# Reading a Minibinder Interface on a Bacterial Pleckstrin Homology Domain

## The target and its site

The target is a pleckstrin homology domain-containing protein from Actinomycetota, a group of bacteria; the sequence used may be one domain of it. The binder is a helical minibinder of 94 residues. Every structure and every effect described here is computed, resting on how a structure prediction model rates the interface, and none is measured. Whether any of these designs really binds is unknown.

Target sequence: MATLAVEGDELHLQLSTWEKIGAFHSDIRVPTDSVAAVDVATVPRSTVRGMRSPGTGLPGVVALGTWRYRGGPDFIAVYRNRPSVVVTLRNQPFTRLIVSVDDPDAVAAEIRRAIPSAAA

Starting binder sequence: QKYKSFKEFLKDMKDKGLDYKEDPEVLKELAQLFFSDEGNEALGTAFSKAAAAEKDIDDEDLHEVAAEYFKENYGISEEDFKIFIENLLKILDQ

Predicted structure:
């Protein structure tokens, strides 16, 4: 399962081997100052927009890869029964990262602390 | 894309003298087909178990399920499948 962690001045989305293959994408690193907002989604499927290209999408099971739409794209790594963190970005190749994690409130708090203006 | 199945893709590449083991662009298209509509039945079961269990379907378990699916449906040997995945990871990790 993927992880989101703050590493210095970057947010690192780490993918397992088969998550990289299923998403057709490597790990994602973005500057922490590119983060515009962080939210927790308890029903993460409601956050999914657009059409998958490329990646794996099995309704009710997994959404993994790139979702493209007019305001996108989003990178998604969501497993059906898991709450997710939604990270909104500015000036990055992806508009949002939507990631299932074990402790979404703790992960969201860690990311929020790394946002220079929001941390105040 | 242009191809709707592995069989159709592999036949066209073979007719053109291209080999997925040696050409990174062929590898990328093959990987996209691997995780599109055609390839998902056995992988869907493995991903569903991982998503439900929070846990122990690791990369080796997923590899075994995928390898058996491609052997049964496309006649790709386990050795060739391993080479395919290793080469795909090299491209993805760049």
């Amino acid at each position: 399962m993927a992880t989101l962690a703050v590493e210095g001045d970057e947010l690192h989305l780490q993918l397992s081997t088969w998550e990289k293959i299923g998403a057709f994408h490597s790990d994602i690193r973005v500057p922490t100052d590119s983060v515009a907002a962080v939210d927790v989604a308890t029903v993460p499927r409601s956050t999914v927009r657009g059409m998958r290209s490329p990646g794996t999408g099995l309704p009710g099971v997994v959404a993994l890869g790139t979702w493209r739409y007019r305001g996108g794209p989003d990178f998604i790594a969501v497993y059906r029964n898991r709450p997710s963190v939604v990270v909104t970005l500015r000036n990055q190749p992806f508009t949002r990262l939507i990631v299932s994690v074990d402790d979404p409130d703790a992960v969201a708090a860690e990311i929020r602390r790394a946002i220079p203006s929001a941390a105040a | 894309q242009k191809y709707k199945s592995f069989k159709e893709f592999l036949k066209d590449m073979k007719d053109k003298g291209l080999d997925y083991k040696e050409d990174p662009e062929v590898l990328k298209e093959l990987a996209q087909l691997f995780f599109s509509d055609e390839g998902n039945e056995a992988l869907g079961t493995a991903f569903s178990k991982a998503a439900a269990a929070e846990k122990d379907i690791d990369d080796e378990d997923l590899h075994e399920v995928a390898a058996e699916y491609f052997k049964e449906n496309y006649g790709i040997s386990e050795e060739d499948f391993k080479i395919f995945i290793e080469n795909l990871l090299k491209i993805l990790d760049q």

The site combines a helical stretch of the target, Thr17 to Gly22, with strand residues from Arg52 to Leu64 and Tyr79, plus nearby loops. Target Trp18 is its broad aromatic centre. In the starting design, binder residues Phe34, Leu62, His63, Ala66, Phe81 and Ile85 all lie against it. Binder Asp59 bonds to the start of the target helix, Asp93 pairs with target Lys20, and Phe47 rests on Val62, Leu64 and Tyr79.

Each candidate below is compared with the best design so far, which at first is the starting design.

## Asp59Pro

Asp59 sits on binder helix 4. Its side chain hydrogen-bonds to target Thr17 and to the backbone of Thr17 and Trp18, its own backbone bonds to Trp18, and it also touches Ser16. The substitution puts proline here.

Seemingly, the Asp59Pro variant's predicted affinity for the target, compared with that of the best design so far, is much lower. The starting design stays in place. The model does not settle on a reliable pose, so no new contacts can be read. A likely reason is that proline has no polar side chain to replace the hydrogen bonds of aspartate.

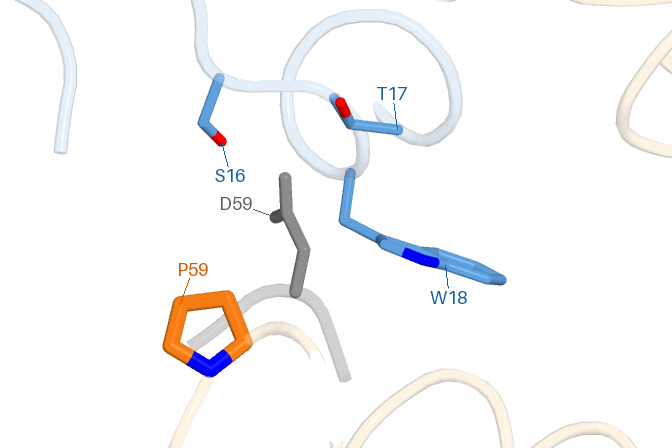
Asp59 (gray) and its replacement Pro59 (orange), laid onto the earlier design's pose, near target residues Ser16, Thr17 and Trp18 (blue). These views use one predicted model apiece and draw its polar contacts as dashes; some don't hold up in repeat predictions, and the text doesn't count them.

## Asp59Asn

The same aspartate, with the same contacts, now becomes asparagine, which is nearly identical in size and still polar but carries no charge.

Note on Asp59Asn: predicted binding goes down, plainly though not drastically. The starting design is kept. Again the pose is too uncertain to show what Asn59 touches. Since size and polarity are largely preserved, the missing negative charge is the natural suspect.

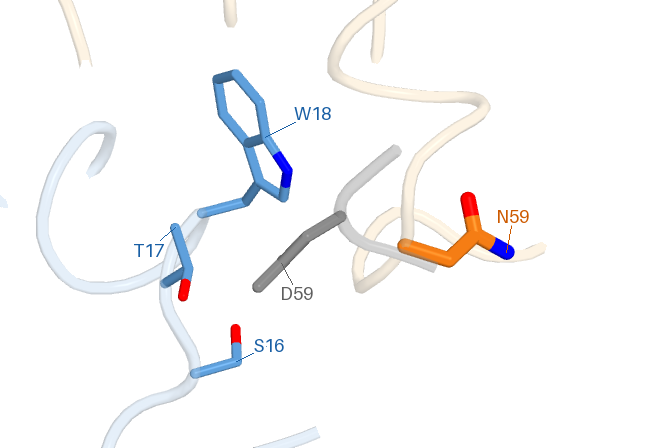
Asp59 and its replacement Asn59 near target Ser16, Thr17 and Trp18.

## Ala50Leu + His63Phe

Ala50, on helix 3, has no steady contact with the target. His63, on helix 4, lies against target Trp18. This candidate enlarges the first to leucine and turns the second into phenylalanine, which is aromatic but not polar.

Ala50Leu + His63Phe in the binder is expected to lower affinity for the target. Neither substitution is carried forward. The pose is not dependable, and the two changes are not separated. One possibility is that an aromatic ring alone does not replace histidine, whose polarity is lost here.

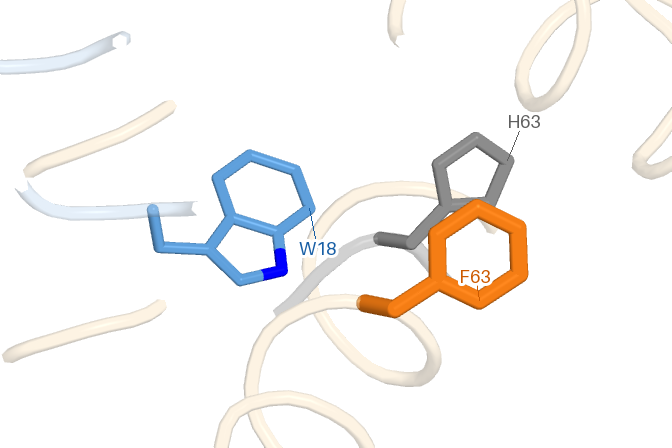
His63 and its replacement Phe63 beside target Trp18.

## Ile85Phe

Ile85, on helix 5, fits against target Trp18 and Ile21. Phenylalanine keeps the position hydrophobic but is larger and flat.

Predicted binding affinity following Ile85Phe turns out much lower, and the starting design remains the reference. No trustworthy placement of Phe85 emerges. The likeliest explanation is size: the space beside Trp18 may not admit the larger ring.

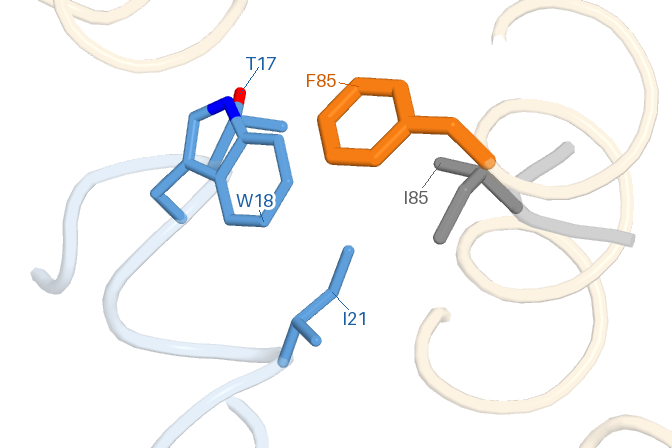
Ile85 and its replacement Phe85 near target Thr17, Trp18 and Ile21.

## Phe35Gln + Ile57Leu

Phe35, on helix 2, rests on target Ile21 and Gly22. Ile57, in a loop, has no steady contact. The first becomes glutamine, the second leucine.

Binding to the target under Phe35Gln + Ile57Leu is predicted to be improved, and this pair becomes the best design so far. The Gln35 side chain hydrogen-bonds to the backbone of target Ile21 and Gly55 and touches Phe24. Leu57 now meets Met1, Tyr79 and Arg82, with a backbone-to-backbone hydrogen bond to Met1. Asn40 gains a side-chain bond to the backbone of Gly57, while Leu92 loses its contact with Lys20. Glutamine's polarity plausibly suits the exposed target backbone, but the pair arrives together and the credit cannot be divided.

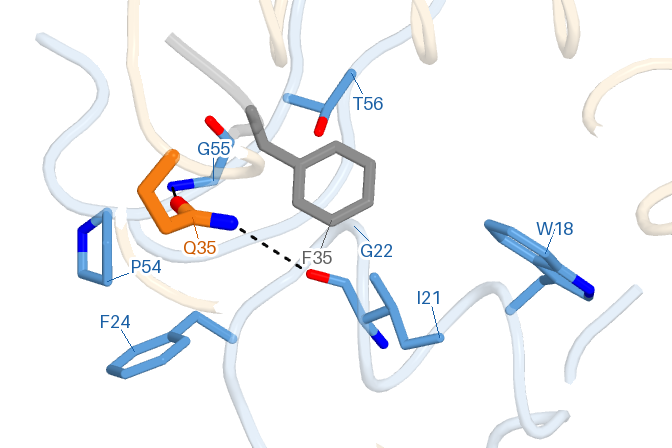
Phe35 and its replacement Gln35 near target Ile21, Gly22, Phe24 and Gly55.

## Asp59Arg

In the new best design, the Asp59 side chain bonds to target Ser16 and Thr17 and to the backbone of Thr17 and Trp18. Arginine reverses its charge and adds considerable length.

Asp59Arg is expected to weaken binding severely, so Asp59 is retained. The model offers no firm pose for Arg59. As with the earlier replacements here, loss of the negative charge is a reasonable explanation, and arginine adds bulk besides.

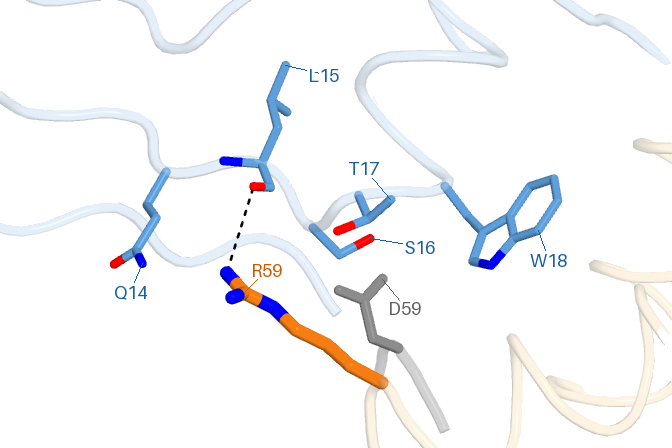
Asp59 and its replacement Arg59 near target Ser16, Thr17 and Trp18.

## Glu54Asp + His63Ile

Glu54, in a loop, makes only marginal contact with target Arg82. His63 both hydrogen-bonds to Trp18 and lies against it. This candidate shortens the glutamate to aspartate and replaces the histidine with isoleucine.

Seemingly, the Glu54Asp + His63Ile variant's predicted affinity for the target, compared with that of the best design so far, is much lower. Both original residues stay. The new contacts cannot be read with confidence. Isoleucine can offer neither an aromatic face nor a side-chain hydrogen bond to Trp18, which may explain much of the loss, though Glu54Asp is not ruled out.

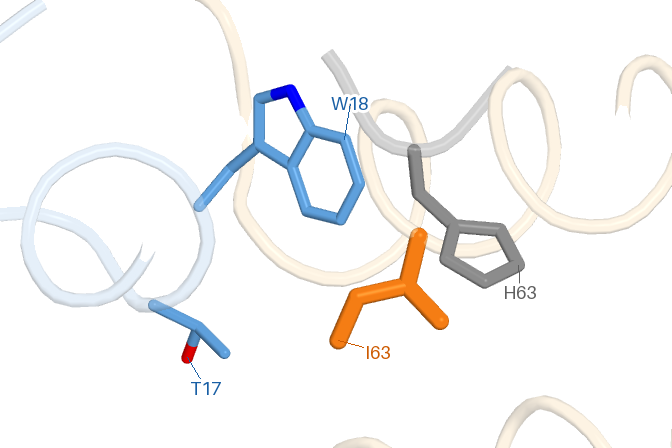
His63 and its replacement Ile63 near target Thr17 and Trp18.

## Glu54Arg + Ile85Val

The same loop glutamate now becomes arginine. Ile85, still set against target Trp18 and Ile21, is trimmed to valine.

Note on Glu54Arg + Ile85Val: predicted binding goes down, and the best design so far is unchanged. The backbone of Arg54 bonds to target Arg82, and Ala31 gains contact with Phe24. Val85 still meets Trp18 but no longer reaches Ile21. The shorter side chain probably leaves that contact unfilled, while placing arginine near the target's own arginine may also be unfavorable.

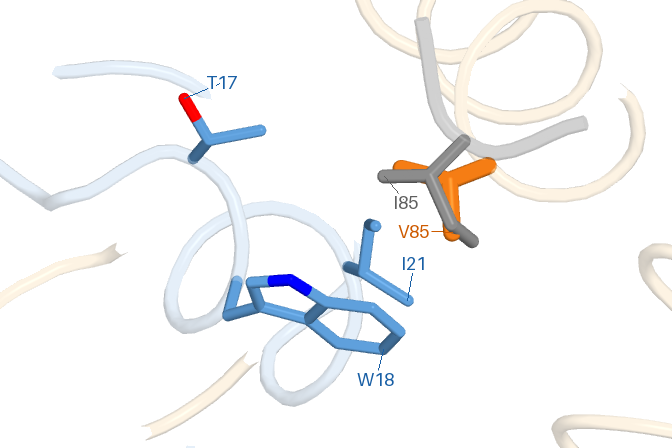
Ile85 and its replacement Val85 near target Thr17, Trp18 and Ile21.

## Asp59His

Asp59 still bonds to Ser16, Thr17 and the backbone of Thr17 and Trp18. Histidine is polar, but larger and not negatively charged.

Asp59His in the binder is expected to lower affinity for the target by a wide margin. Aspartate is kept. His59 touches only Thr17, and its hydrogen bonds are gone. Farther away, the backbone bonds from Ala51 and Lys55 to Arg82 disappear, as does Ala51's contact with Tyr79, while Phe47 gains Val62. Polarity without negative charge again seems insufficient here.

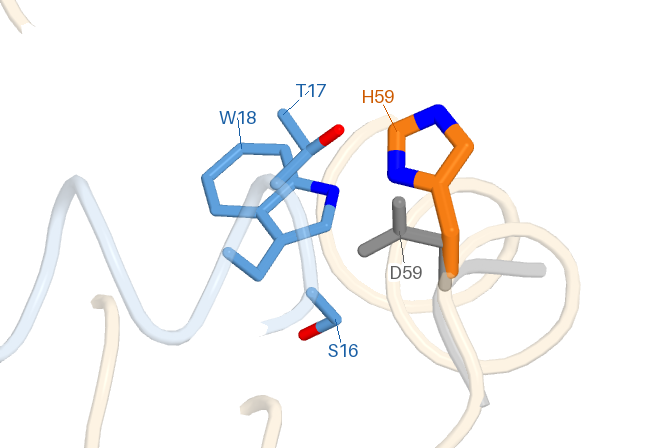
Asp59 and its replacement His59 near target Ser16, Thr17 and Trp18.

## Asn40Ile + Lys55Asp

Asn40, on helix 3, uses its side chain to bond to the backbone of target Gly57. Lys55, in a loop, bonds to Arg82 through its own backbone. They become isoleucine and aspartate.

Predicted binding affinity following Asn40Ile + Lys55Asp turns out much lower, and neither change is adopted. The pose is unreliable. Isoleucine cannot make a side-chain hydrogen bond, a likely cost at position 40, but the share due to Lys55Asp is unknown.

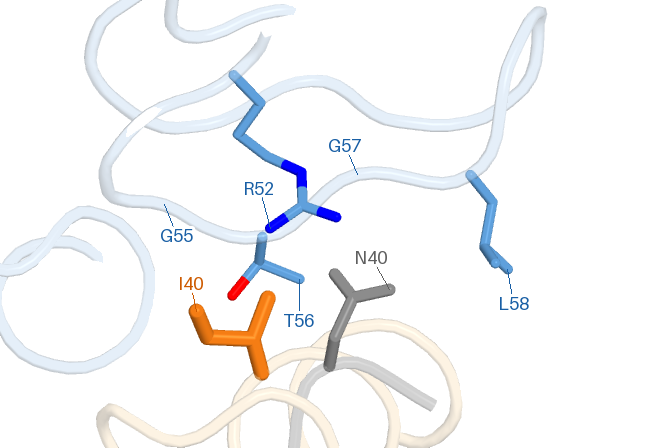
Asn40 and its replacement Ile40, laid onto the earlier design's pose, near target Arg52, Gly55 and Gly57.

## Leu89Glu

Leu89, on helix 5, touches target Thr17. Glutamate replaces this hydrophobic side chain with an acidic one.

Binding to the target under Leu89Glu is predicted to be greatly improved, and the single substitution becomes part of the best design so far. Glu89 hydrogen-bonds to Thr17 and forms a salt bridge with Lys20. Leu43, Phe47 and Ala51 gain contacts with Ile21, Val62 and Val61, while the side-chain bonds of Gln35 and Asn40 to the target backbone are lost. Opposite charges meeting at Lys20 are the probable source of the gain.

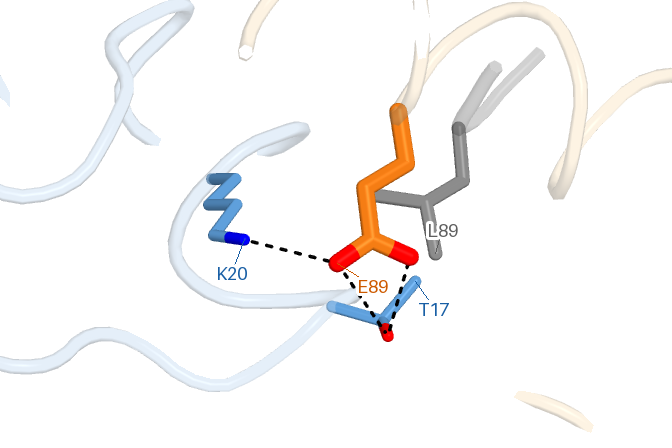
Leu89 and its replacement Glu89 near target Thr17 and Lys20.

## Asn40Ser + Ala51Ile

In the current best design, Asn40 only grazes target Arg52 and Gly55, and Ala51 rests on Val61. Both are on helix 3. They become serine and isoleucine.

Asn40Ser + Ala51Ile is expected to improve binding, and the pair is carried forward. The Ser40 side chain bonds to Arg52 and to the backbone of Gly57; Ile51 moves its contact to Tyr79. Phe34 gains Trp18 and a backbone bond to Thr56. Leu43 trades Ile21 for Thr56, and Phe47 gives up Val62 and Leu64. A small polar residue at 40 and a larger hydrophobic one at 51 both look plausible, but their effects are not separated.

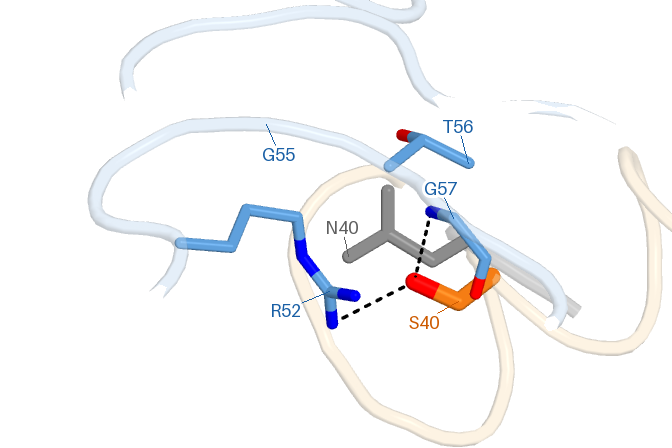
Asn40, from the old binder laid onto the new pose, and its replacement Ser40 near target Arg52, Gly55 and Gly57.

## His63Asn + Leu92Ile

His63 bonds to and lies against target Trp18. Leu92, on helix 5, contacts Lys20, Ile21 and Phe24. They become asparagine and isoleucine.

Seemingly, the His63Asn + Leu92Ile variant's predicted affinity for the target, compared with that of the best design so far, is lower. The pair is set aside. Asn63 keeps the hydrogen bond but not the contact across Trp18, perhaps because it has no aromatic ring. Ile92 keeps its neighbors and adds His25. Phe47 regains Val62, Leu64 and Tyr79, while Ser40 loses its bond to Gly57.

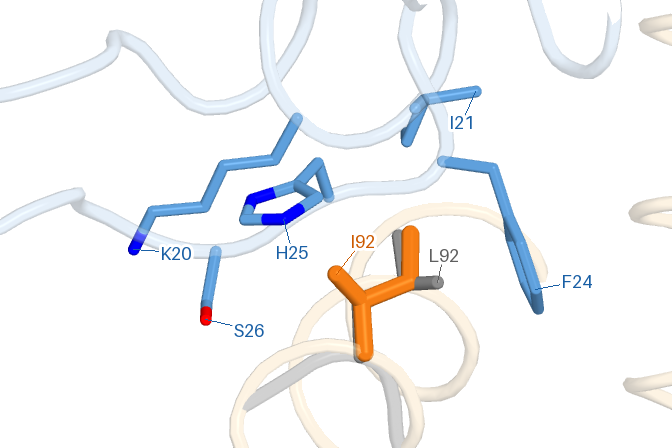
Leu92 and its replacement Ile92 near target Lys20, Ile21, Phe24 and His25.

## Phe47Tyr + Asn73Lys

Phe47, on helix 3, now lies against target Trp18. Asn73, on helix 4, has no steady contact. They become tyrosine and lysine.

Note on Phe47Tyr + Asn73Lys: predicted binding goes down, and both original residues remain. Tyr47 contacts Val62, Leu64 and Tyr79 instead of Trp18, and Lys73 still finds no steady partner. Gln35 gains a bond to the backbone of Gly22, but Ser40 loses both its bonds and Phe34 its bond to Thr56. Tyrosine's added hydroxyl may suit this hydrophobic patch poorly, though Asn73Lys is not excluded.

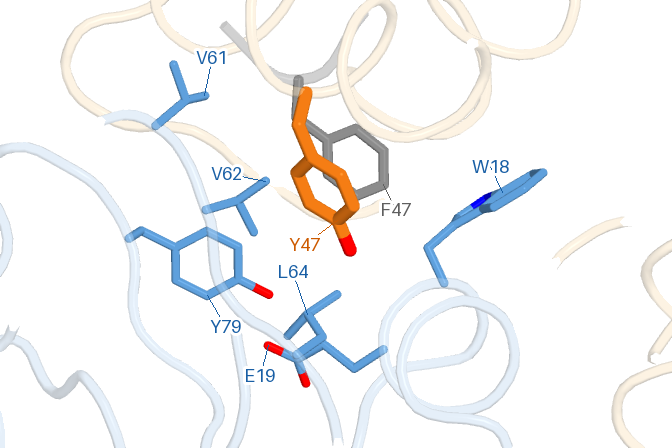
Phe47 and its replacement Tyr47 near target Trp18, Val62, Leu64 and Tyr79.

## His63Asn

Here His63Asn stands alone, removing the same histidine that bonds to and covers part of target Trp18.

His63Asn in the binder is expected to lower affinity for the target substantially, so histidine stays. Asn63 retains only the hydrogen bond. Ser40 loses its bonds to Arg52 and Gly57, and Phe34 its bond to Thr56, despite gains by Gln35, Leu43 and Phe47. The bond alone apparently does not make up for the missing aromatic contact.

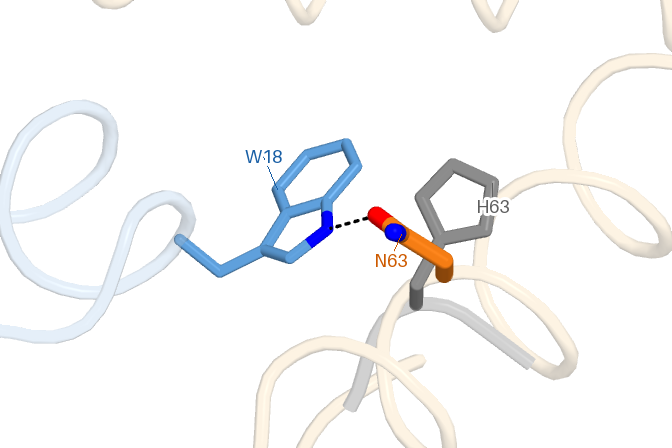
His63 and its replacement Asn63 beside target Trp18.

## Asp59Arg, on the updated design

Asp59Arg returns, now alongside Glu89, Ser40 and Ile51. Asp59 still holds Ser16, Thr17 and the backbone of Thr17 and Trp18.

Predicted binding affinity following Asp59Arg turns out much lower, and aspartate is kept. Arg59 makes only fleeting contact with Ser16 and Trp18. Phe47 gains neighbors, but Phe34 and Ser40 lose their bonds to Thr56 and Gly57. The changed surroundings do not rescue arginine, consistent with a need for negative charge.

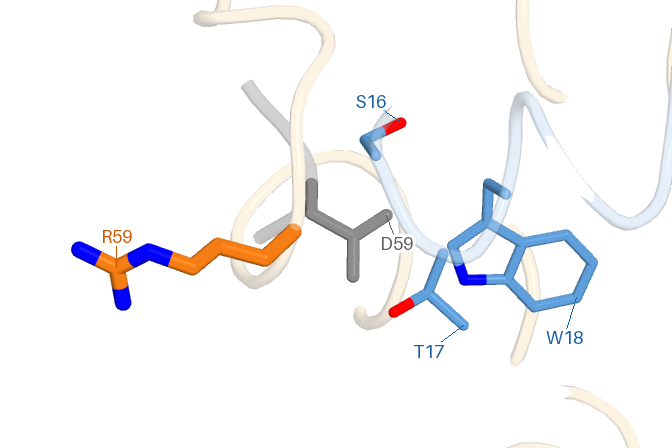
Asp59 and its replacement Arg59 in the updated design, near target Ser16, Thr17 and Trp18.

## Ala31Leu + Gly44Ala

Ala31, on helix 2, touches target Phe24. Gly44, on helix 3, lies lightly against Leu58, Val61 and Val62. Both gain bulk, becoming leucine and alanine.

Binding to the target under Ala31Leu + Gly44Ala is predicted to be impaired, and the pair is not adopted. Leu31 still meets Phe24, and Ala44 has only light contacts. Phe34 and Ser40 lose their bonds to Thr56 and Gly57. Added bulk may disturb a close fit, but the contacts do not show which change matters.

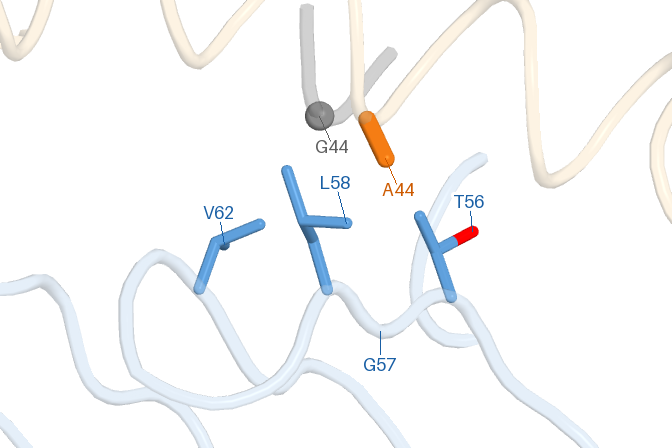
Gly44 and its replacement Ala44 near target Thr56, Gly57, Leu58 and Val62.

## The final design

The overall best design carries Phe35Gln, Ser40 in place of Asn40, Ala51Ile, Ile57Leu and Leu89Glu. Its predicted binding is far better than that of the starting design, and its modelled interface is confident.

Final binder sequence: QKYKSFKEFLKDMKDKGLDYKEDPEVLKELAQLFQSDEGSEALGTAFSKAIAAEKDLDDEDLHEVAAEYFKENYGISEEDFKIFIENLEKILDQ

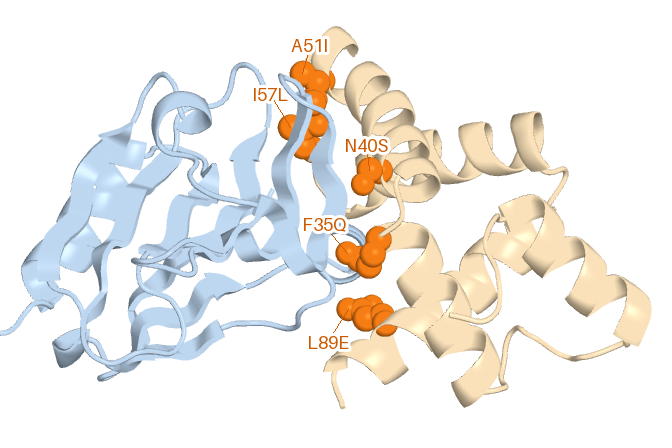
The whole final complex, with the target in pale blue, the binder in pale orange, and the side chains that differ from the start as orange spheres.

## What this target wants from a binder

The predictions favor an acidic residue facing the start of the target helix. At binder position 59, aspartate outperforms proline, asparagine, histidine and arginine, so both neutral and positive replacements are best avoided.

They also favor negative charge near target Lys20. Glu89 provides the clearest gain, since it is tested alone, and Asp93 offers a second acidic partner.

Around target Trp18, the predictions favor closely fitted hydrophobic and aromatic side chains. Position 85 favors isoleucine: phenylalanine alone is much worse, and valine is worse in a pair. Position 63 favors histidine, which combines a ring with a hydrogen bond; asparagine alone is much worse, while phenylalanine and isoleucine also fare poorly, though only in pairs. Phenylalanine at 47 looks preferable to tyrosine, with the same reservation.

Along the target's strands, a small polar residue at 40 and hydrophobic ones at 51 and 57 appear helpful, as does glutamine at 35. These come from paired substitutions, so their separate worth is unsettled. Extra bulk at 31 and 44 is a risk for the same uncertain reason.